# Mutating a helical minibinder against ribosomal protein L7Ae

The starting design is a 92-residue minibinder that lays its second and fourth helices against the 50S ribosomal protein L7Ae from Bacillota.

Target sequence: MVNKILSLLGLARRAGKTVLGFDSTCAAMEKGRIRLVIMAGDTAVNTRKKMEKNCRRHNVPFYYLANREELGRAIGKKAQVVLGLPTHGLTGLIMKELTAYARAGGVAQRVPCEDDKK

Starting binder: SEEELERFIESRSRDELRKYADERFDRVFEAKERGRLSRSLMEDALRFFTRVEEHVRKREGRDSDEARRLVRELEELKEAVRAMLRLFDRRQ

Co-folded model of the target and the binder:
Amino acid sequence: MVNKILSLLGLARRAGKTVLGFDSTCAAMEKGRIRLVIMAGDTAVNTRKKMEKNCRRHNVPFYYLANREELGRAIGKKAQVVLGLPTHGLTGLIMKELTAYARAGGVAQRVPCEDDKK
Amino acid sequence: SEEELERFIESRSRDELRKYADERFDRVFEAKERGRLSRSLMEDALRFFTRVEEHVRKREGRDSDEARRLVRELEELKEAVRAMLRLFDRRQ
């Protein structure tokens, strides 16, 4: 079902190309080093809103995928809520699979381009 | 066979080459997921990606946005296969 995306995340982690956690991802995004954010579907509402706002400000797409235990296990950790993926490496591959999965109704996609006026 | 590969690559558009690269990677990835990955399969994929990358750099120049995008995609595919190769070697 979604295991291809999770397996690709594991490969990205092994290549040393993932940023883990909310604060580290936001810091890397401020420096223009993040092309994609993945969040666990069970992320707390306040964390979700803060990350979405930051992603919209920097024009970084984000997707919700799995839950924190599944996301953590895919990258060799116990639980993980936020992953930042860099502007290079496997990110384009992962985005292609996320787009296909979203079209099948599998993820809550996100879309930048929406104005941050709110 | 090297000559056949070069002729194949030279006769294809950028969009076709992108599609073939994606299909080649999908075969490698599926083999990995089914426990049928082999070193030769990964090495053949890496060689194909490298040849396409060399062709695109030679023909399109560095000013084409579409050429730069394809080169970046090919590098991403190569990194994924190299990561698979490292995992493959470690399981031995």
């Amino acid at each position: 079902m979604v295991n291809k995306i999770l397996s690709l995340l594991g490969l990205a982690r092994r290549a040393g190309k993932t940023v883990l956690g909310f604060d580290s991802t936001c810091a890397a995004m401020e420096k223009g080093r993040i092309r994609l954010v993945i969040m666990a579907g069970d992320t707390a509402v306040n964390t979700r809103k803060k990350m979405e706002k930051n992603c919209r400000r920097h024009n970084v797409p984000f997707y919700y995928l799995a839950n924190r235990e599944e996301l953590g296990r895919a990258i060799g950790k116990k639980a993980q809520v936020v992953l930042g993926l860099p502007t290079h490496g496997l990110t384009g591959l992962i985005m292609k699979e996320l787009t296909a999965y979203a079209r099948a109704g599998g993820v809550a996609q996100r879309v930048p381009c929406e104005d941050d006026k709110k | 066979s090297e000559e056949e590969l070069e002729r194949f690559i030279e006769s294809r558009s950028r969009d076709e080459l992108r599609k073939y690269a994606d299909e080649r990677f999908d075969r490698v990835f599926e083999a990995k997921e089914r426990g049928r990955l082999s070193r030769s399969l990964m090495e053949d994929a890496l060689r194909f990606f490298t040849r396409v990358e060399e062709h695109v750099r030679k023909r399109e120049g560095r000013d084409s946005d579409e050429a730069r995008r394809l080169v970046r995609e090919l590098e991403e595919l190569k990194e994924a296969v190299r990561a698979m190769l490292r995992l493959f070697d470690r399981r031995q």

The binder's Phe25, Phe29, Leu77, Ala80 and Met84 cover a hydrophobic patch formed by the target's Leu8, Leu11, Leu90 and Leu93. Around it, the binder's Asp22, Asp26 and Glu76 form salt bridges with the target's Lys96, Lys4 and Arg35, respectively.

All structures here are modeled, so every effect on binding is a prediction rather than a measurement. Each mutant is made from, and compared with, the best binder so far, called the parent.

## Lysine in place of Glu79

Glu79, in the binder's fourth helix, rests against the target's Gly89. With lysine here, predicted binding is weaker, and the starting design remains the parent. The mutant cannot be placed reliably on the target, though a positive charge may be unwelcome near Gly89.

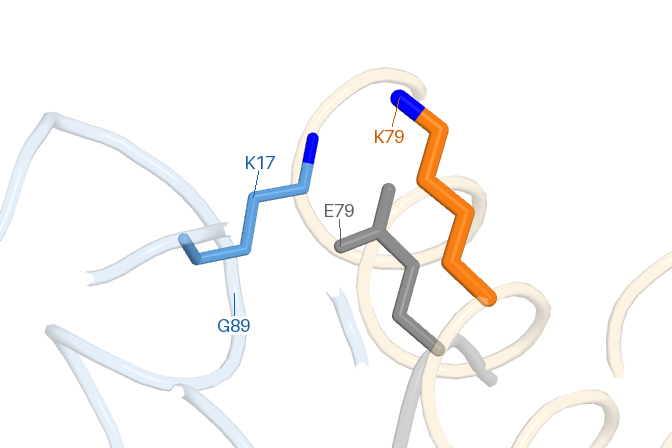
Lysine in place of Glu79 near the target's Lys17 and Gly89, with the old side chain gray, the new one orange and target residues blue. In every panel, a dashed line is a polar contact in that particular model; a bond that most other predictions lack is treated as absent in the text.

## Valine in place of Ala80

The neighboring Ala80 touches the target's Leu90. The valine mutant is predicted to bind worse and is set aside. Its position on the target is uncertain, but a branched side chain could crowd a spot suited to one methyl group.

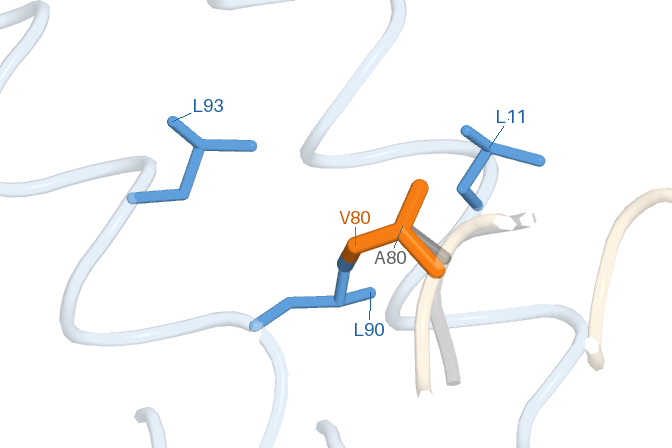
Valine in place of Ala80, with the target's Leu11, Leu90 and Leu93.

## Methionine in place of Ala80

Methionine offers the target's Leu90 a longer, more flexible partner than alanine. This mutation is also predicted to be harmful and is dropped. Again no dependable complex emerges, suggesting that size matters here as well as branching.

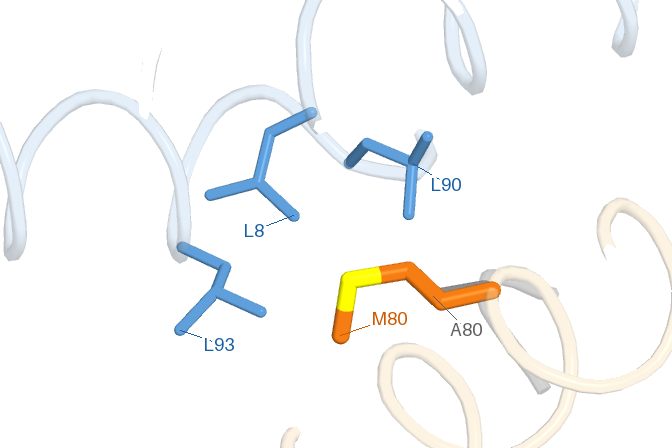
Methionine in place of Ala80, with the target's Leu8, Leu90 and Leu93.

## Alanine in place of Ser40, asparagine in place of Glu76

Ser40, in the third helix, has no steady target contact. Glu76 pairs with the target's Arg35, touches Gly89 and hydrogen-bonds to the backbone of Gly92. Predicted binding is much stronger, and the double mutant becomes the parent.

Ala40 makes no steady contact either. Asn76 gives up the salt bridge and hydrogen bond but lies against the target's Gly89 and Leu93, while the binder's Glu79 gains a hydrogen bond to the Gly89 backbone. A shorter, neutral side chain may let the helix settle closer, although the two mutations cannot be credited separately.

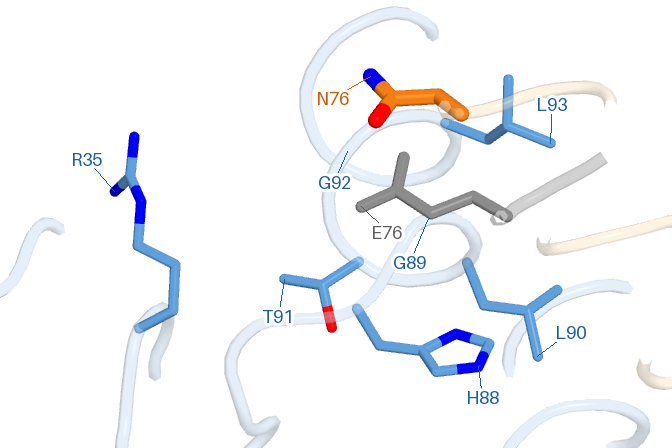
Asparagine in place of Glu76, with the target's Arg35 and the stretch from His88 to Leu93.

## Serine in place of Ala21

Ala21 sits in the second helix without a steady hold on the target. The serine mutant is predicted to bind better and takes over as parent. Ser21 has no lasting contact either, but the binder's Phe29 now reaches the target's Leu11, so the effect is probably indirect.

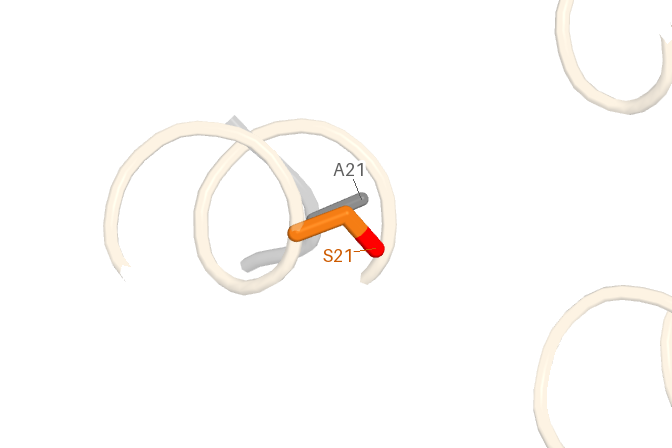
Serine in place of Ala21, with no target residue close enough to draw.

## Lysine in place of Arg72, arginine in place of Met84

In this parent, Arg72 has no steady target partner, while Met84 covers the target's Leu11. Predicted binding is much weaker, and neither mutation is kept. The model finds no convincing arrangement. Putting a charge against leucine is a plausible cause, but Lys72 may contribute.

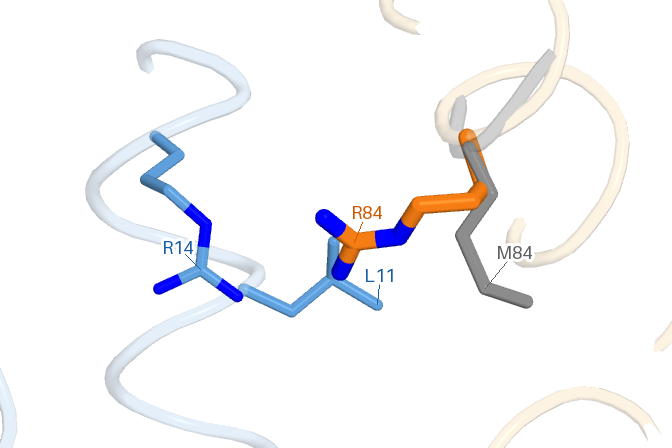
Arginine in place of Met84, overlaid on the parent's pose, with the target's Leu11 and Arg14.

## Alanine in place of Asn76

Asn76 lies against the target's Gly89 and Leu93. Trimming it to alanine is predicted to be very harmful, so asparagine stays. The binder shifts, and Ala76 only grazes the target's Gly89 and Leu90. The binder's Glu79 loses its backbone hydrogen bond, and its Glu73 loses a salt bridge to the target's Lys96. Asparagine apparently helps seat the whole helix.

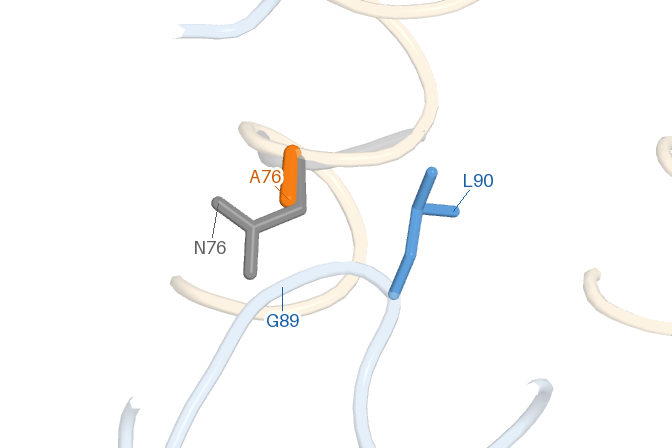
Alanine in place of Asn76 near the target's Gly89 and Leu90, with the parent overlaid on the new pose.

## Alanine in place of Leu77, asparagine in place of Ala80

Leu77 and Ala80 meet the target's Leu93 and Leu90, respectively. This mutant is predicted to bind far worse and is discarded. Its placement is unreliable, but one mutation removes hydrophobic surface and the other puts a larger, polar group against leucine; either could be responsible.

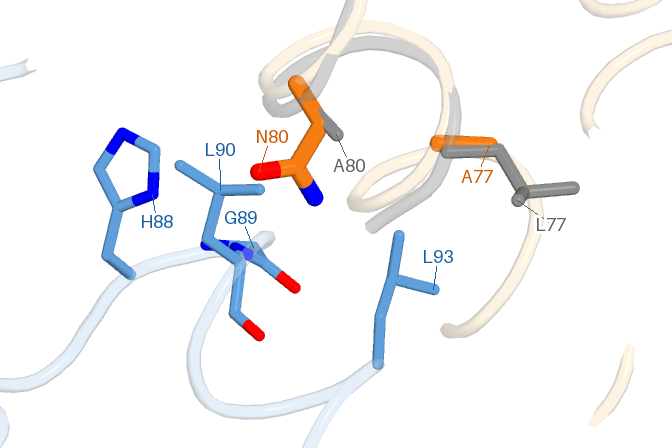
Alanine in place of Leu77 and asparagine in place of Ala80, overlaid on the parent's pose, with the target's His88, Gly89, Leu90 and Leu93.

## Aspartate in place of Asn76

Aspartate has nearly the shape of the asparagine that touches the target's Gly89 and Leu93, but carries a charge. Predicted binding falls sharply, and the parent stands. Asp76 contacts the target's Gly92 instead, and the binder's Phe29 loses Leu11. Size alone seems insufficient: a carboxylate is probably costly to shield from water here.

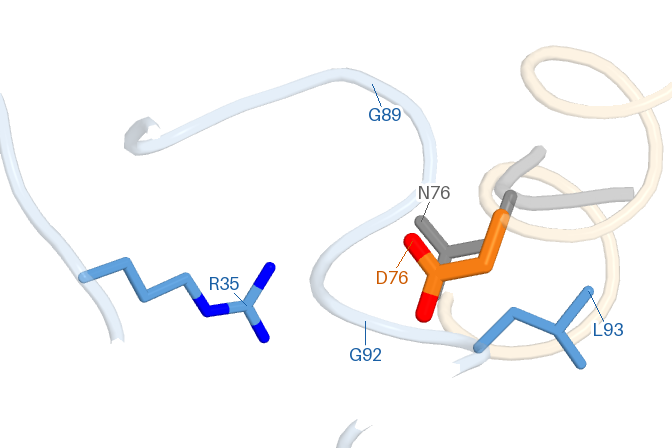
Aspartate in place of Asn76, with the target's Arg35, Gly89, Gly92 and Leu93.

## Glutamine in place of both Asp22 and Asp26

These second-helix aspartates pair with the target's Lys96 and Lys4. Neutralizing both is predicted to be very harmful, and they are retained. No trustworthy pose results, which suggests that at least one salt bridge helps orient the binder.

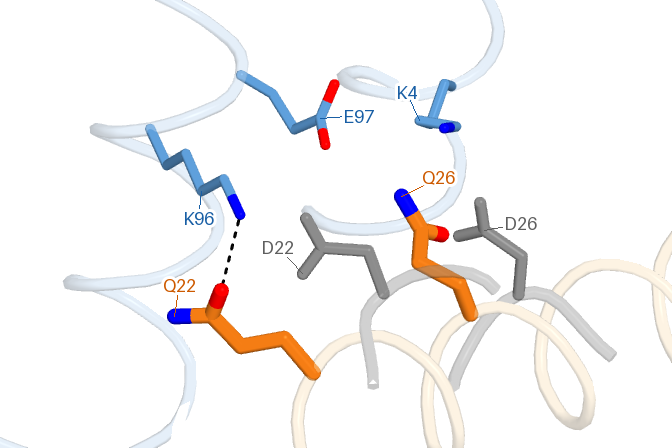
Glutamine in place of Asp22 and Asp26, with the target's Lys4, Lys96 and Glu97.

## Isoleucine in place of Met84, aspartate in place of Leu87

Met84 touches the target's Leu11, and Leu87 leans on its Arg14. The mutant is predicted to bind much worse and is not kept. Ile84 still meets Leu11, and Asp87 even forms a salt bridge with Arg14. However, the binder's Phe29 loses the target's Leu8 and Leu11, and Ala80 loses Leu90. That lost packing likely outweighs the new charge pair and other gained contacts.

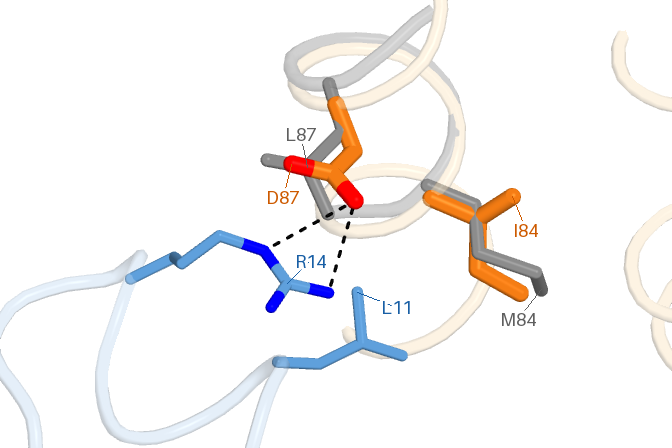
Isoleucine in place of Met84 and aspartate in place of Leu87 near the target's Leu11 and Arg14, with the parent overlaid on the new pose.

## Glutamate in place of Asp26, lysine in place of Arg72

Both mutations preserve charge, at Asp26, which pairs with the target's Lys4, and at Arg72, which has no steady partner. Predicted binding is far weaker, so both are rejected. Glu26 keeps the salt bridge but lies near the target's like-charged Glu97, while Lys72 remains unengaged. The binder's Phe25 and Phe29 lose the target's Leu8 and Leu11, respectively. The longer acid may disturb the second helix, though its effect is not isolated.

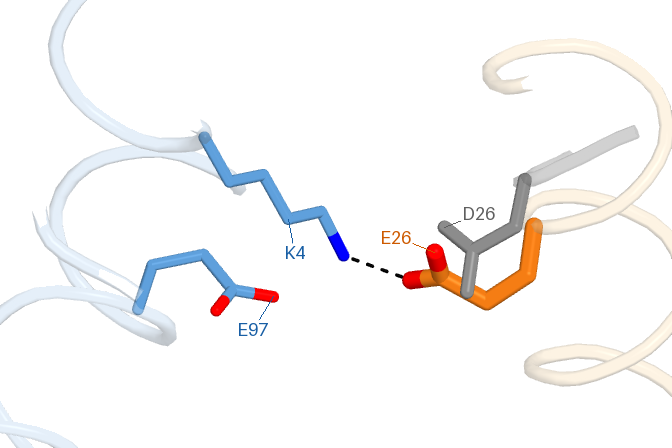
Glutamate in place of Asp26, with the target's Lys4 and Glu97.

## Glycine in place of Asp26, glutamate in place of Asn76

Asp26 holds the target's Lys4, and Asn76 rests on its Gly89 and Leu93. Together these mutations are predicted to be very harmful, leaving the parent unchanged. The complex is too uncertain to read. Glycine removes a charge pair and tends to loosen helices, while glutamate returns a charge to position 76.

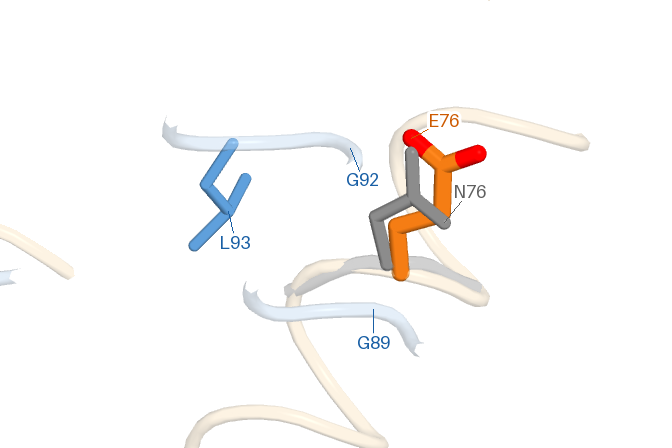
Glutamate in place of Asn76, overlaid on the parent's pose, with the target's Gly89, Gly92 and Leu93.

## Methionine in place of Glu33, tryptophan in place of Arg72

Glu33 only brushes the target's Ser7, and Arg72 has no regular contact. The mutant is predicted to bind far worse and is abandoned. It has no well-defined pose, and the parent's sparse contacts at these positions do not explain the loss.

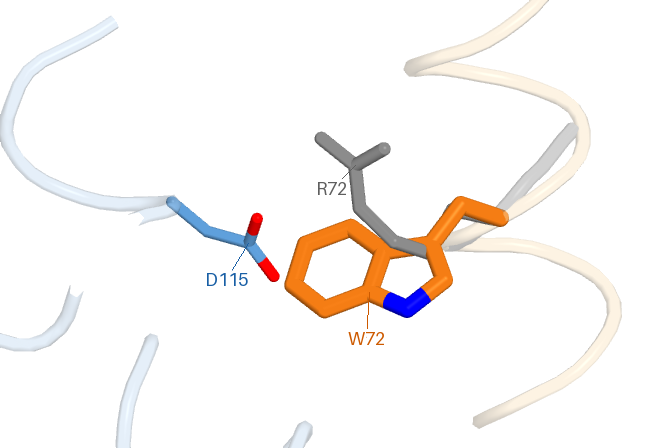
Tryptophan in place of Arg72, overlaid on the parent's pose, with the target's Asp115.

## Phenylalanine in place of Lys32

Lys32, in the second helix, sits near the target's Arg14, another positive charge. With phenylalanine, predicted binding is stronger, and this mutant becomes the parent. The ring lies against the target's Leu11 and Arg14, probably relieving repulsion while extending the hydrophobic interface. Elsewhere, the binder's Glu73 now packs against the target's Lys96, and the binder's Arg18 approaches that same lysine.

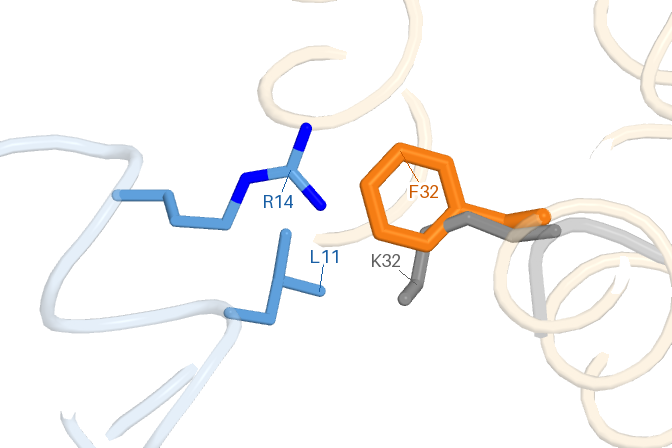
Phenylalanine in place of Lys32, with the target's Leu11 and Arg14.

## Leucine in place of Glu73

Glu73 both packs against the target's Lys96 and forms a salt bridge with it. Leucine is predicted to be harmless but no real improvement, so glutamate stays. Leu73 keeps the packing, and the binder's Arg18 no longer sits near Lys96. The salt bridge seems dispensable, perhaps because reduced repulsion offsets its loss.

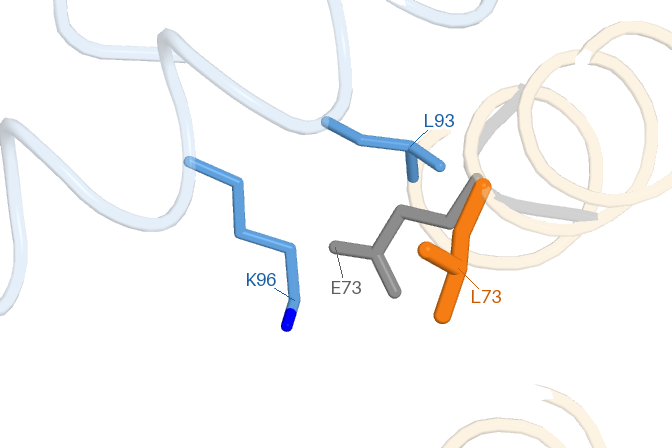
Leucine in place of Glu73, with the target's Leu93 and Lys96.

## Glutamine in place of Asn76, valine in place of Ala80

Each mutation enlarges a side chain: Asn76 touches the target's Gly89 and Leu93, and Ala80 its Leu90. Predicted binding is much weaker, and the parent is retained. Gln76 keeps only Gly89, while Val80 meets Gly89 and Leu90. The binder's Phe25 and Glu73 lose their packing on the target's Leu8 and Lys96. Added bulk may prop the surfaces apart, consistent with the earlier valine mutant.

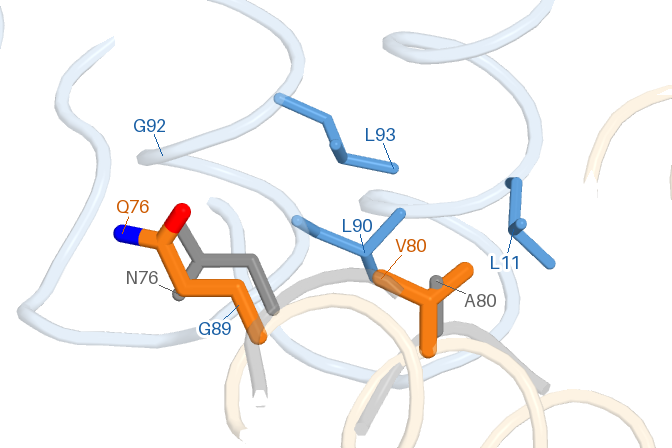
Glutamine in place of Asn76 and valine in place of Ala80, with the target's Leu11, Gly89, Leu90, Gly92 and Leu93.

## The resulting design

The best design carries serine in place of Ala21, phenylalanine in place of Lys32, alanine in place of Ser40 and asparagine in place of Glu76. Its interface is modeled with confidence, and it is predicted to bind much better than the starting design.

Final binder: SEEELERFIESRSRDELRKYSDERFDRVFEAFERGRLSRALMEDALRFFTRVEEHVRKREGRDSDEARRLVRELENLKEAVRAMLRLFDRRQ

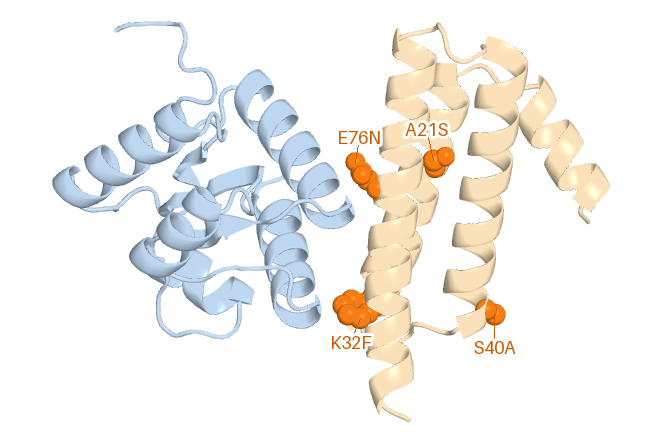
The final complex, with the target pale blue, the binder pale orange and side chains that differ from the start as orange spheres.

## What this target wants

The predictions favor continuous hydrophobic cover over the target's Leu8, Leu11, Leu90 and Leu93, supplied by the binder's Phe25, Phe29, Phe32, Leu77, Ala80 and Met84. Beside the target's Arg14, they favor an aromatic ring over lysine at binder position 32, with Leu87 packing alongside.

Where the fourth helix crosses the target's Gly89 and Leu90, the preferred binder residues are a compact, neutral asparagine at 76, a small alanine at 80 and a glutamate at 79 that hydrogen-bonds to the target's backbone. At the rim, the models favor keeping the binder's Asp22 and Asp26 opposite the target's Lys96 and Lys4, while position 73 accepts glutamate or leucine.

They argue against extra bulk at binder position 80, a charge or a change in size at 76, lysine at 79, and trading central packing for a peripheral salt bridge.